The target is a phage protein.

Target sequence: MAKVKVEKKMNLLELIDWAWKNGVKEKAFYSNIDGGSVYFDMVQTVSVEHSIGKDETFTVEVEEELTEGTKISEMLEIFQDNNGTQWFGDSIEQVKDDFSREFWLKDGDTMTLIWKDGELVGDE

Starting antibody Fv, with VH and VL each numbered sequentially: VH: QVQLVQSGAEVKKPGASVKVSCKASGYTITEYNMNWVRQAPGQGLEWMGLIHRGDGDTNYAQKLQGRVTMTTDTSTSTAYMELRSLRSDDTAVYYCAREYPKSPFDYWGQGTLVTVSS VL: DIQMTQSPSSLSASVGDRVTITCKASQNILIYLGWYQQKPGKAPKRLIYSAKRLDSGVPSRFSGSGSGTEFTLTISNLQPEDFATYYCQQYNSLPSTFGQGTKLEIK

Co-folded model of the target and the binder:
Amino acid sequence: MAKVKVEKKMNLLELIDWAWKNGVKEKAFYSNIDGGSVYFDMVQTVSVEHSIGKDETFTVEVEEELTEGTKISEMLEIFQDNNGTQWFGDSIEQVKDDFSREFWLKDGDTMTLIWKDGELVGDE
Amino acid sequence: QVQLVQSGAEVKKPGASVKVSCKASGYTITEYNMNWVRQAPGQGLEWMGLIHRGDGDTNYAQKLQGRVTMTTDTSTSTAYMELRSLRSDDTAVYYCAREYPKSPFDYWGQGTLVTVSS
Amino acid sequence: DIQMTQSPSSLSASVGDRVTITCKASQNILIYLGWYQQKPGKAPKRLIYSAKRLDSGVPSRFSGSGSGTEFTLTISNLQPEDFATYYCQQYNSLPSTFGQGTKLEIK
């Protein structure tokens, strides 16, 4: 199955647990409010700059297996007549109809086909 | 059971403001766009604007820009439409109507008559 | 802005008749057209969305067709409760716009 990058919000504990489990190295994460940061070094040691509140969150990009329920930050829909529209923060299942032909994941300048003719790409 | 219940009729003088409420029940108000539509006596339907699901961004009809504000209070599941600097041609029934992607206005409020008279 | 032109603006018909109301869009709106019925003193009621999809509880004598710029609402076997005003609505682009309405009266 194809995997897509999705954004998740995590508090400090969730971030550390996720980062250690996923082998995160040499990467910093910045609080969603103007505040602290968290750094994971080459050997996965964690360090924290500035104070981080209990309920402060970090936006983390994670890879998940794509489903029709996966909410996608930027998605292009192509209709049966080759016209299109964009969706922000919606899932294929929320927006698809019988006029939908294709859905594409937009990541900067890159477009990846993820759904065509009623099926996720790579499904049988 | 989805229901949209609006505030009662209002009589206003020109230059005043009106704030119409629309209380949603039977669904989570932030999962659907909330639209406002008005209908002058004996006339057709006129779209006024919407407040977007999720982020609360708004889009207003150009003729109403600067005079209208649409908001949502998620703690009370209530949408509001405020129209300022009222004129006699703002006399109408004001409706709220919810919207989901590709599924317009499946439920409407009962309407709120706003009468603007000097 | 997309203009929606309904025709006719009014018509008279008898119970049992088949009537047709048309709606033309000034631009391509794909299939994103709704049909609404409104009775005096009541809020509009959605009958059809996506040009041809009937809402649950709407009698099968109502049907919608069309795509692009031209759309049709057909009411077969007209019943006494069908005498009302009908509106089309495009929801392809903001601002959402309505046709001027078609008043269906009993003959």

All structures and effects on binding described here are computed, not measured.

The first trial makes the replacement VL L30N in CDR-L1. The starting design has no reliably modelled binding mode, so no contacts can be assigned to VL L30. The replacement is predicted to destabilize the complex. The placement of the Fv remains uncertain, leaving no contacts to explain the result, and the starting sequence stays as the working design.

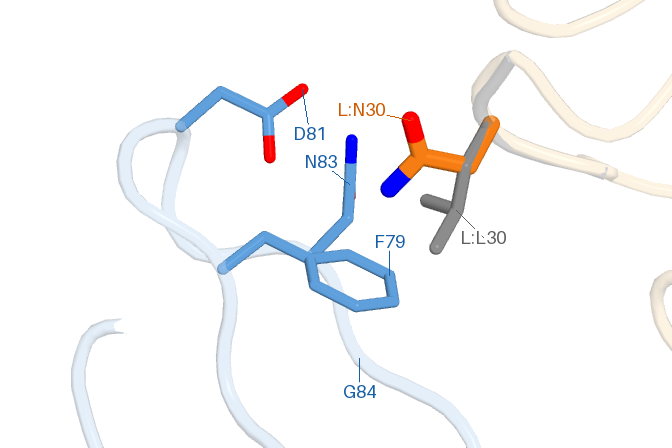
VL L30N near target F79, D81, N83 and G84, with the old binder overlaid on the new pose, the old side chain in gray, the new one in orange and target residues in blue. Only one of the repeated predictions is pictured each time, with dashes for its possible hydrogen bonds; the description keeps to bonds found in a majority of the models.

Trial 2 combines VH G54N in CDR-H2 with VL I31H and VL Y32F in CDR-L1, again at positions without assignable contacts. The modelled interaction gets stronger, and all three replacements enter the working design. A defined binding mode now emerges. VH N54 forms hydrogen bonds with target K71, D90 and the backbone of G89, while VL H31 lies against target F79 and F99, and VL F32 against F79. An amide plausibly suits the polar loop residues and the two rings suit the aromatic patch, but the contribution of each replacement cannot be separated.

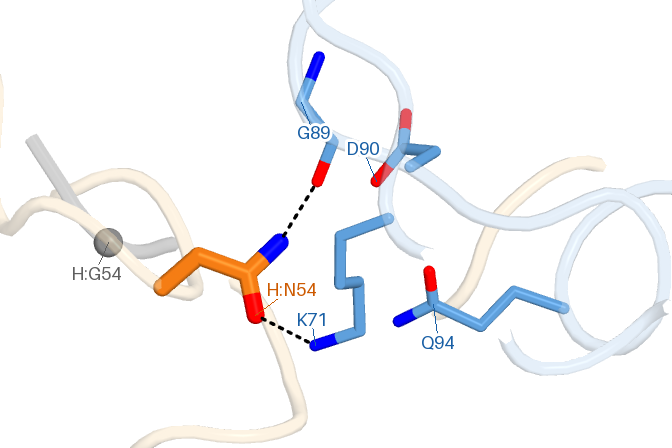
VH G54N with target K71, G89, D90 and Q94.

In trial 3, VH Y100L replaces a CDR-H3 tyrosine that rests against Q94 in a target helix. The predicted interaction weakens, and the tyrosine is kept. The leucine variant has no well-defined placement on the target. A broad ring with a polar tip may be a better partner for glutamine than a shorter, branched hydrocarbon.

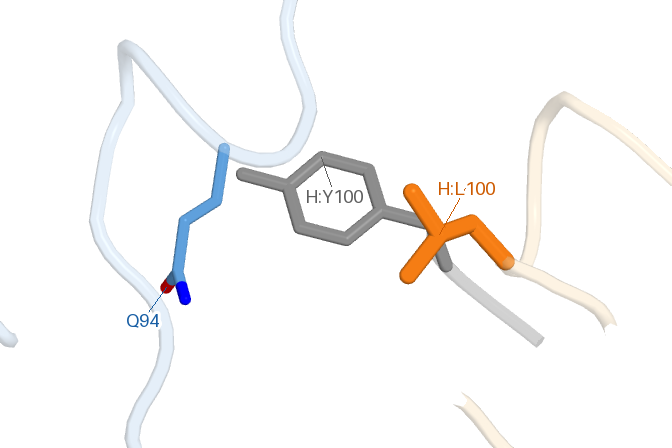
VH Y100L with target Q94.

Trial 4 tests VH P101F at the neighboring position, where proline packs against target W87, Q94 and V95. This is predicted to destabilize the complex greatly and is not adopted. The binding mode again becomes uncertain. Phenylalanine is probably too bulky for the space between the target's strand and helix, and it also lacks the backbone restraint that proline gives CDR-H3.

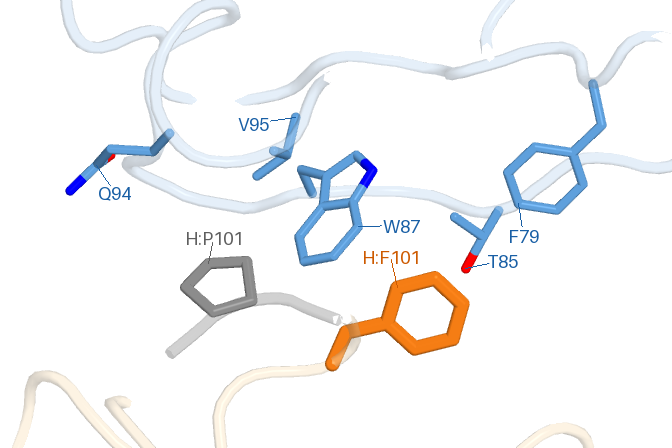
VH P101F with target F79, T85, W87, Q94 and V95.

Trial 5 introduces VL S93P in CDR-L3, at a serine that makes no persistent contact with the target. The replacement is predicted to stabilize the complex and joins the working design. The proline also stays clear of the target, but contacts change elsewhere. VH H52 gains a hydrogen bond to target D90, VH R53 gains one to target Q94, and VL F32 reaches target T85, while VL R53 loses a salt bridge to target D98. The benefit appears to be indirect, perhaps arising from a stiffer CDR-L3 that adjusts how the Fv sits.

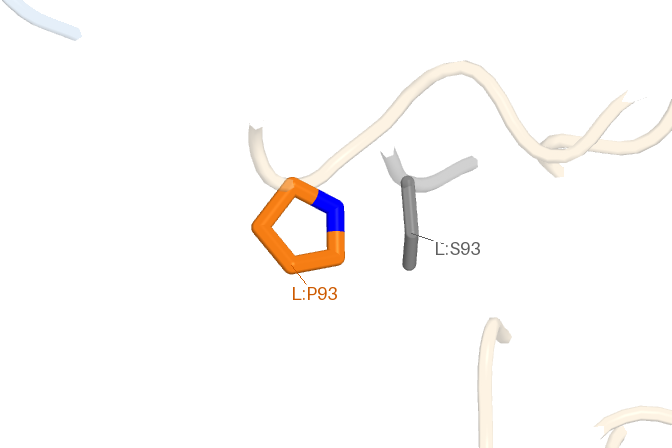
VL S93P, with no target residue close enough to be drawn.

Trial 6 makes three replacements: VH N54S, VL F32Y and VL N92Y. In the working design, VH N54 touches target K71 and hydrogen-bonds to Q94 and the G89 backbone. VL F32 packs against target F79, T85 and W87, and VL N92 hydrogen-bonds to target T85. The modelled interaction becomes much weaker, so all three are discarded. No dependable binding mode remains. Serine may be too short to reach the partners of VH N54, and the tyrosines may crowd the target strand around T85, although the trial cannot show which change does the damage.

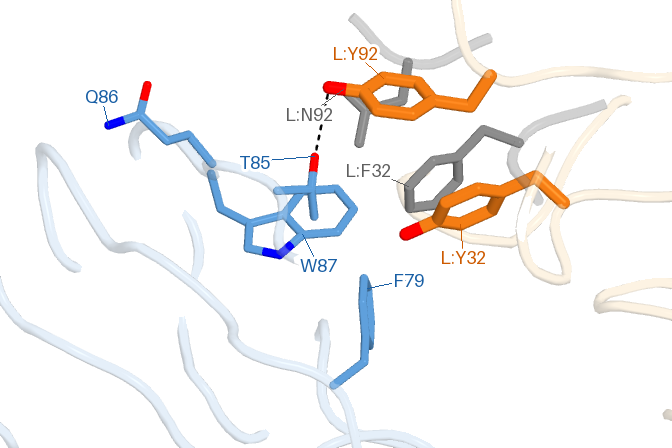
VL F32Y and VL N92Y with target F79, T85, Q86 and W87.

Trial 7 returns to CDR-H3 with VH P101E, replacing the proline that sits against target W87 and V95. A large destabilization of the complex is predicted, and proline stays. The variant cannot be placed on the target with confidence. A carboxylate is likely to be poorly accommodated beside these two nonpolar side chains, and the nearby target D90 could add charge repulsion.

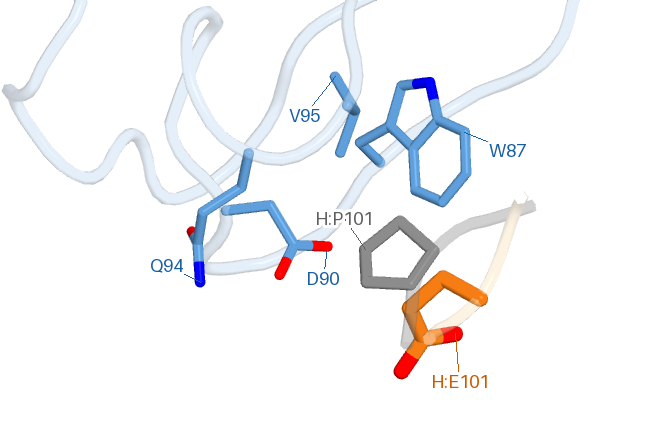
VH P101E with target W87, D90, Q94 and V95.

Trial 8 applies VL L30N to the current working design, in which the leucine contacts target F79 and N83. Here the replacement is predicted to stabilize the complex, and it is carried forward. Asparagine keeps the contact with target F79 and adds a hydrogen bond to the backbone of G84, which leucine's side chain cannot form. The contrast with trial 1 suggests that the amide helps only once other residues hold CDR-L1 against this part of the target.

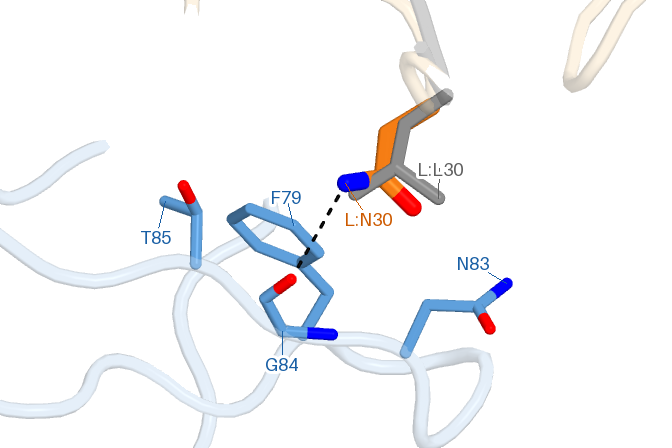
VL L30N with target F79, N83, G84 and T85.

In trial 9, VH P101I puts a branched nonpolar side chain in place of the proline that contacts target W87 and V95. The modelled interaction gets weaker, and the working design is unchanged. Isoleucine touches target W87, D90, Q94 and V95, and VH Y100 gains a hydrogen bond to Q94. However, CDR-H2 loses the hydrogen bonds from VH H52 to target D90 and from VH R53 to target Q94, along with the contact between VH N54 and target K71. Isoleucine thus seems to fit better than phenylalanine or glutamate, but at the expense of the adjacent loop. All three results are consistent with a site that favors a compact, nonpolar, rigid residue.

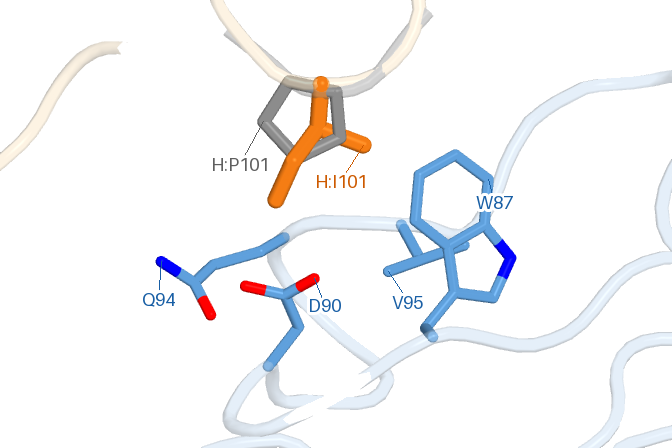
VH P101I with target W87, D90, Q94 and V95.

Trial 10 combines VH N54Y, VL N30L and VL N92Q. Beforehand, VH N54 contacts target K71 and hydrogen-bonds to Q94 and the G89 backbone, VL N30 contacts target F79 and bonds to the G84 backbone, and VL N92 packs against and bonds to target T85. Together the replacements are predicted to destabilize the complex, and none is retained. VH Y54 still engages target K71 and Q94 but loses the bond to G89, and VL L30 trades the G84 bond for contact with target N83. VL Q92 keeps target T85 and extends to W87 and the Q86 backbone. Elsewhere, VH H52 meets target G89 and VH K102 meets target F79. The two lost backbone hydrogen bonds may outweigh these gains, in line with trial 8, but the individual effects are unresolved.

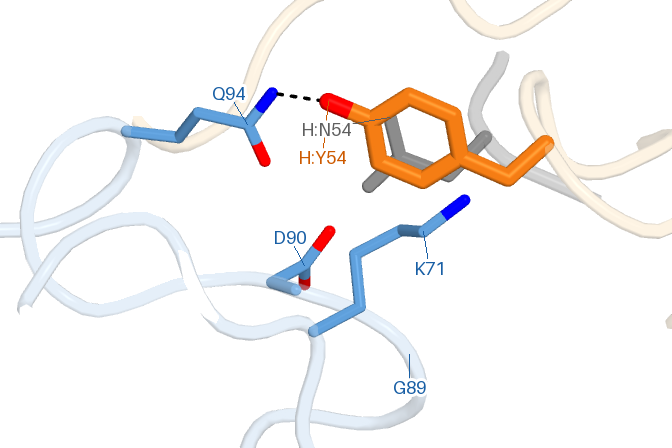
VH N54Y with target K71, G89, D90 and Q94.

Trial 11 makes the replacement VH P104G at a CDR-H3 position with no lasting target contact. The predicted stability of the complex is essentially unchanged, and the working design keeps proline. Glycine makes no steady contact either. VH H52 gains contact with target G89 and VH N54 bonds to target D90, whereas VH R53 and VH Y100 lose their contacts with target Q94, and VL F32 loses target W87. These shifts appear roughly to cancel.

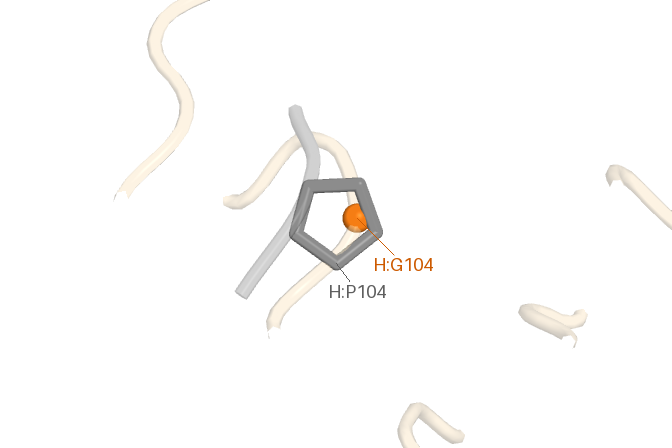
VH P104G, with no target residue within drawing range.

Trial 12 tests VH N33S in CDR-H1, where the asparagine does not consistently touch the target. The modelled interaction strengthens, and serine becomes part of the working design. It too has no steady target contact. VH H52 now packs against target G89, VH N54 hydrogen-bonds to target D90 and VH P101 contacts target Q94, while VH R53 gives up its bond to Q94. A smaller side chain may let CDR-H2 and CDR-H3 settle more closely on the target. Similar CDR-H2 changes brought no net benefit in trial 11, however, so they are at most a partial explanation.

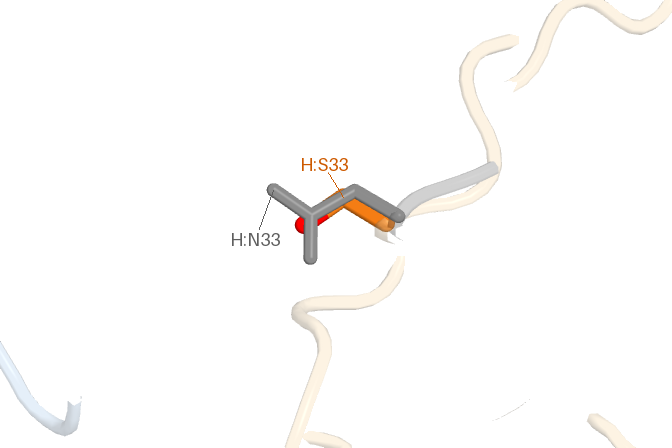
VH N33S, with no target residue near enough to show.

Trial 13 brings together VH E31Y, VH R53Y and VL R53K. VH E31 only grazes target Q94, VH R53 forms a salt bridge with target D90, and VL R53 makes marginal contact with target D97. The set is predicted to destabilize the complex severely and is rejected. The Fv adopts a different orientation, with VH Y31 against target D81 and F99, and VH Y53 making no persistent contact. VL K53 packs against target T85 and W87 and hydrogen-bonds to T85 and the Q86 backbone. Loss of the salt bridge is a plausible cause, though the other two replacements may contribute.

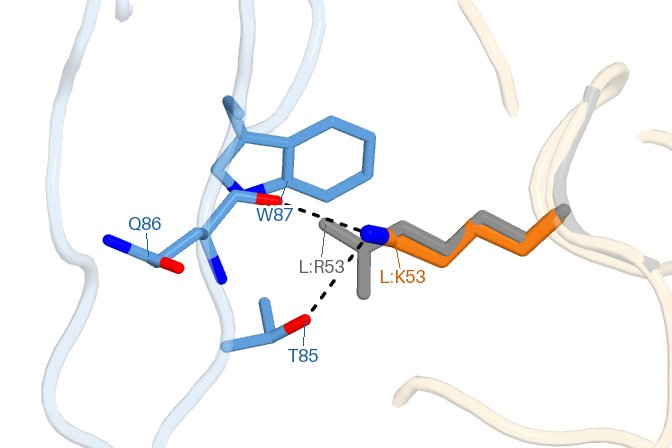
VL R53K with target T85, Q86 and W87, the old binder overlaid on the new pose.

In trial 14, VL H31R replaces the histidine that lies against target F79 and F99. The modelled interaction is about as strong as before, and histidine is retained. Arginine contacts target F99 but not F79. Its flat, charged guanidinium group may interact with one aromatic ring well enough to offset the lost contact.

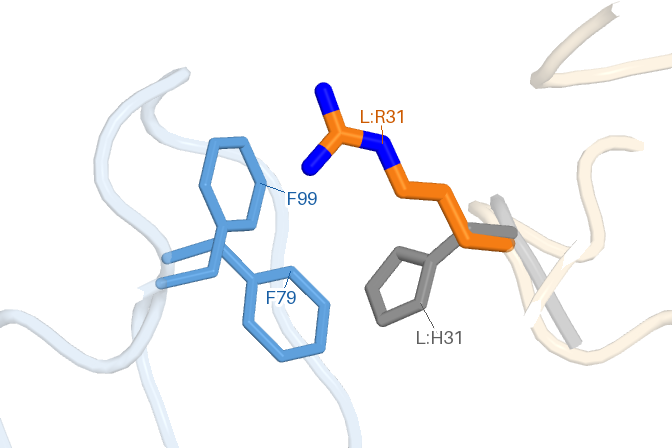
VL H31R with target F79 and F99.

Trial 15 makes the single replacement VH R53L at the arginine paired with target D90. The modelled interaction gets far weaker, and arginine stays. Leucine finds no steady partner, the Fv shifts, and VH H52 loses its contact with target G89 and its hydrogen bonds to D90 and the F88 backbone. The salt bridge therefore seems to anchor the surrounding CDR-H2 contacts, which also fits the result with the uncharged tyrosine in trial 13.

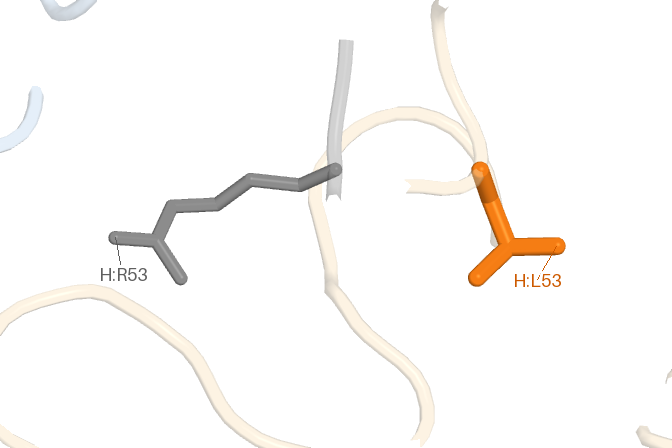
VH R53L, with the old binder overlaid on the new pose and no target residue close enough to be drawn.

The best design overall is the working design from trial 12, carrying VH N33S and G54N and VL L30N, I31H, Y32F and S93P. Its predicted interaction is much stronger than that of the starting design, and its interface is modelled with moderate confidence.

Final sequence: VH: QVQLVQSGAEVKKPGASVKVSCKASGYTITEYSMNWVRQAPGQGLEWMGLIHRNDGDTNYAQKLQGRVTMTTDTSTSTAYMELRSLRSDDTAVYYCAREYPKSPFDYWGQGTLVTVSS VL: DIQMTQSPSSLSASVGDRVTITCKASQNINHFLGWYQQKPGKAPKRLIYSAKRLDSGVPSRFSGSGSGTEFTLTISNLQPEDFATYYCQQYNPLPSTFGQGTKLEIK

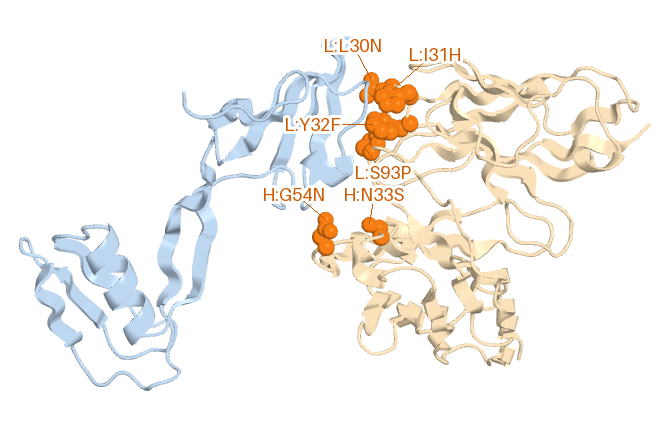
The whole final complex, with the target in pale blue, the binder in pale orange and side chains that differ from the start as orange spheres.

Against this target, the predictions favor a polar CDR-H2 that engages the loop around target D90. VH R53 supplies a positive charge, supported by hydrogen bonds from VH H52 and VH N54. In CDR-H3, they favor the aromatic VH Y100 against target Q94 and the compact VH P101 against target W87, Q94 and V95. VH K102, which is never varied, forms salt bridges with target E77 and D97 and hydrogen bonds to S100 and the V95 backbone.

On the other side of the interface, the favored design covers target F79, F99 and W87 with the rings of VL H31 and VL F32, with arginine about equally acceptable at VL 31. Small amides flank these rings: VL N92 bonds to target T85, and VL N30 touches target F79, although its bond to G84 is not evident in the final model. VH S33 and VL P93 appear to help without steady target contact. The predictions argue against removing the charge at VH 53, exchanging VH Y100 for leucine, or placing a larger or acidic side chain at VH 101.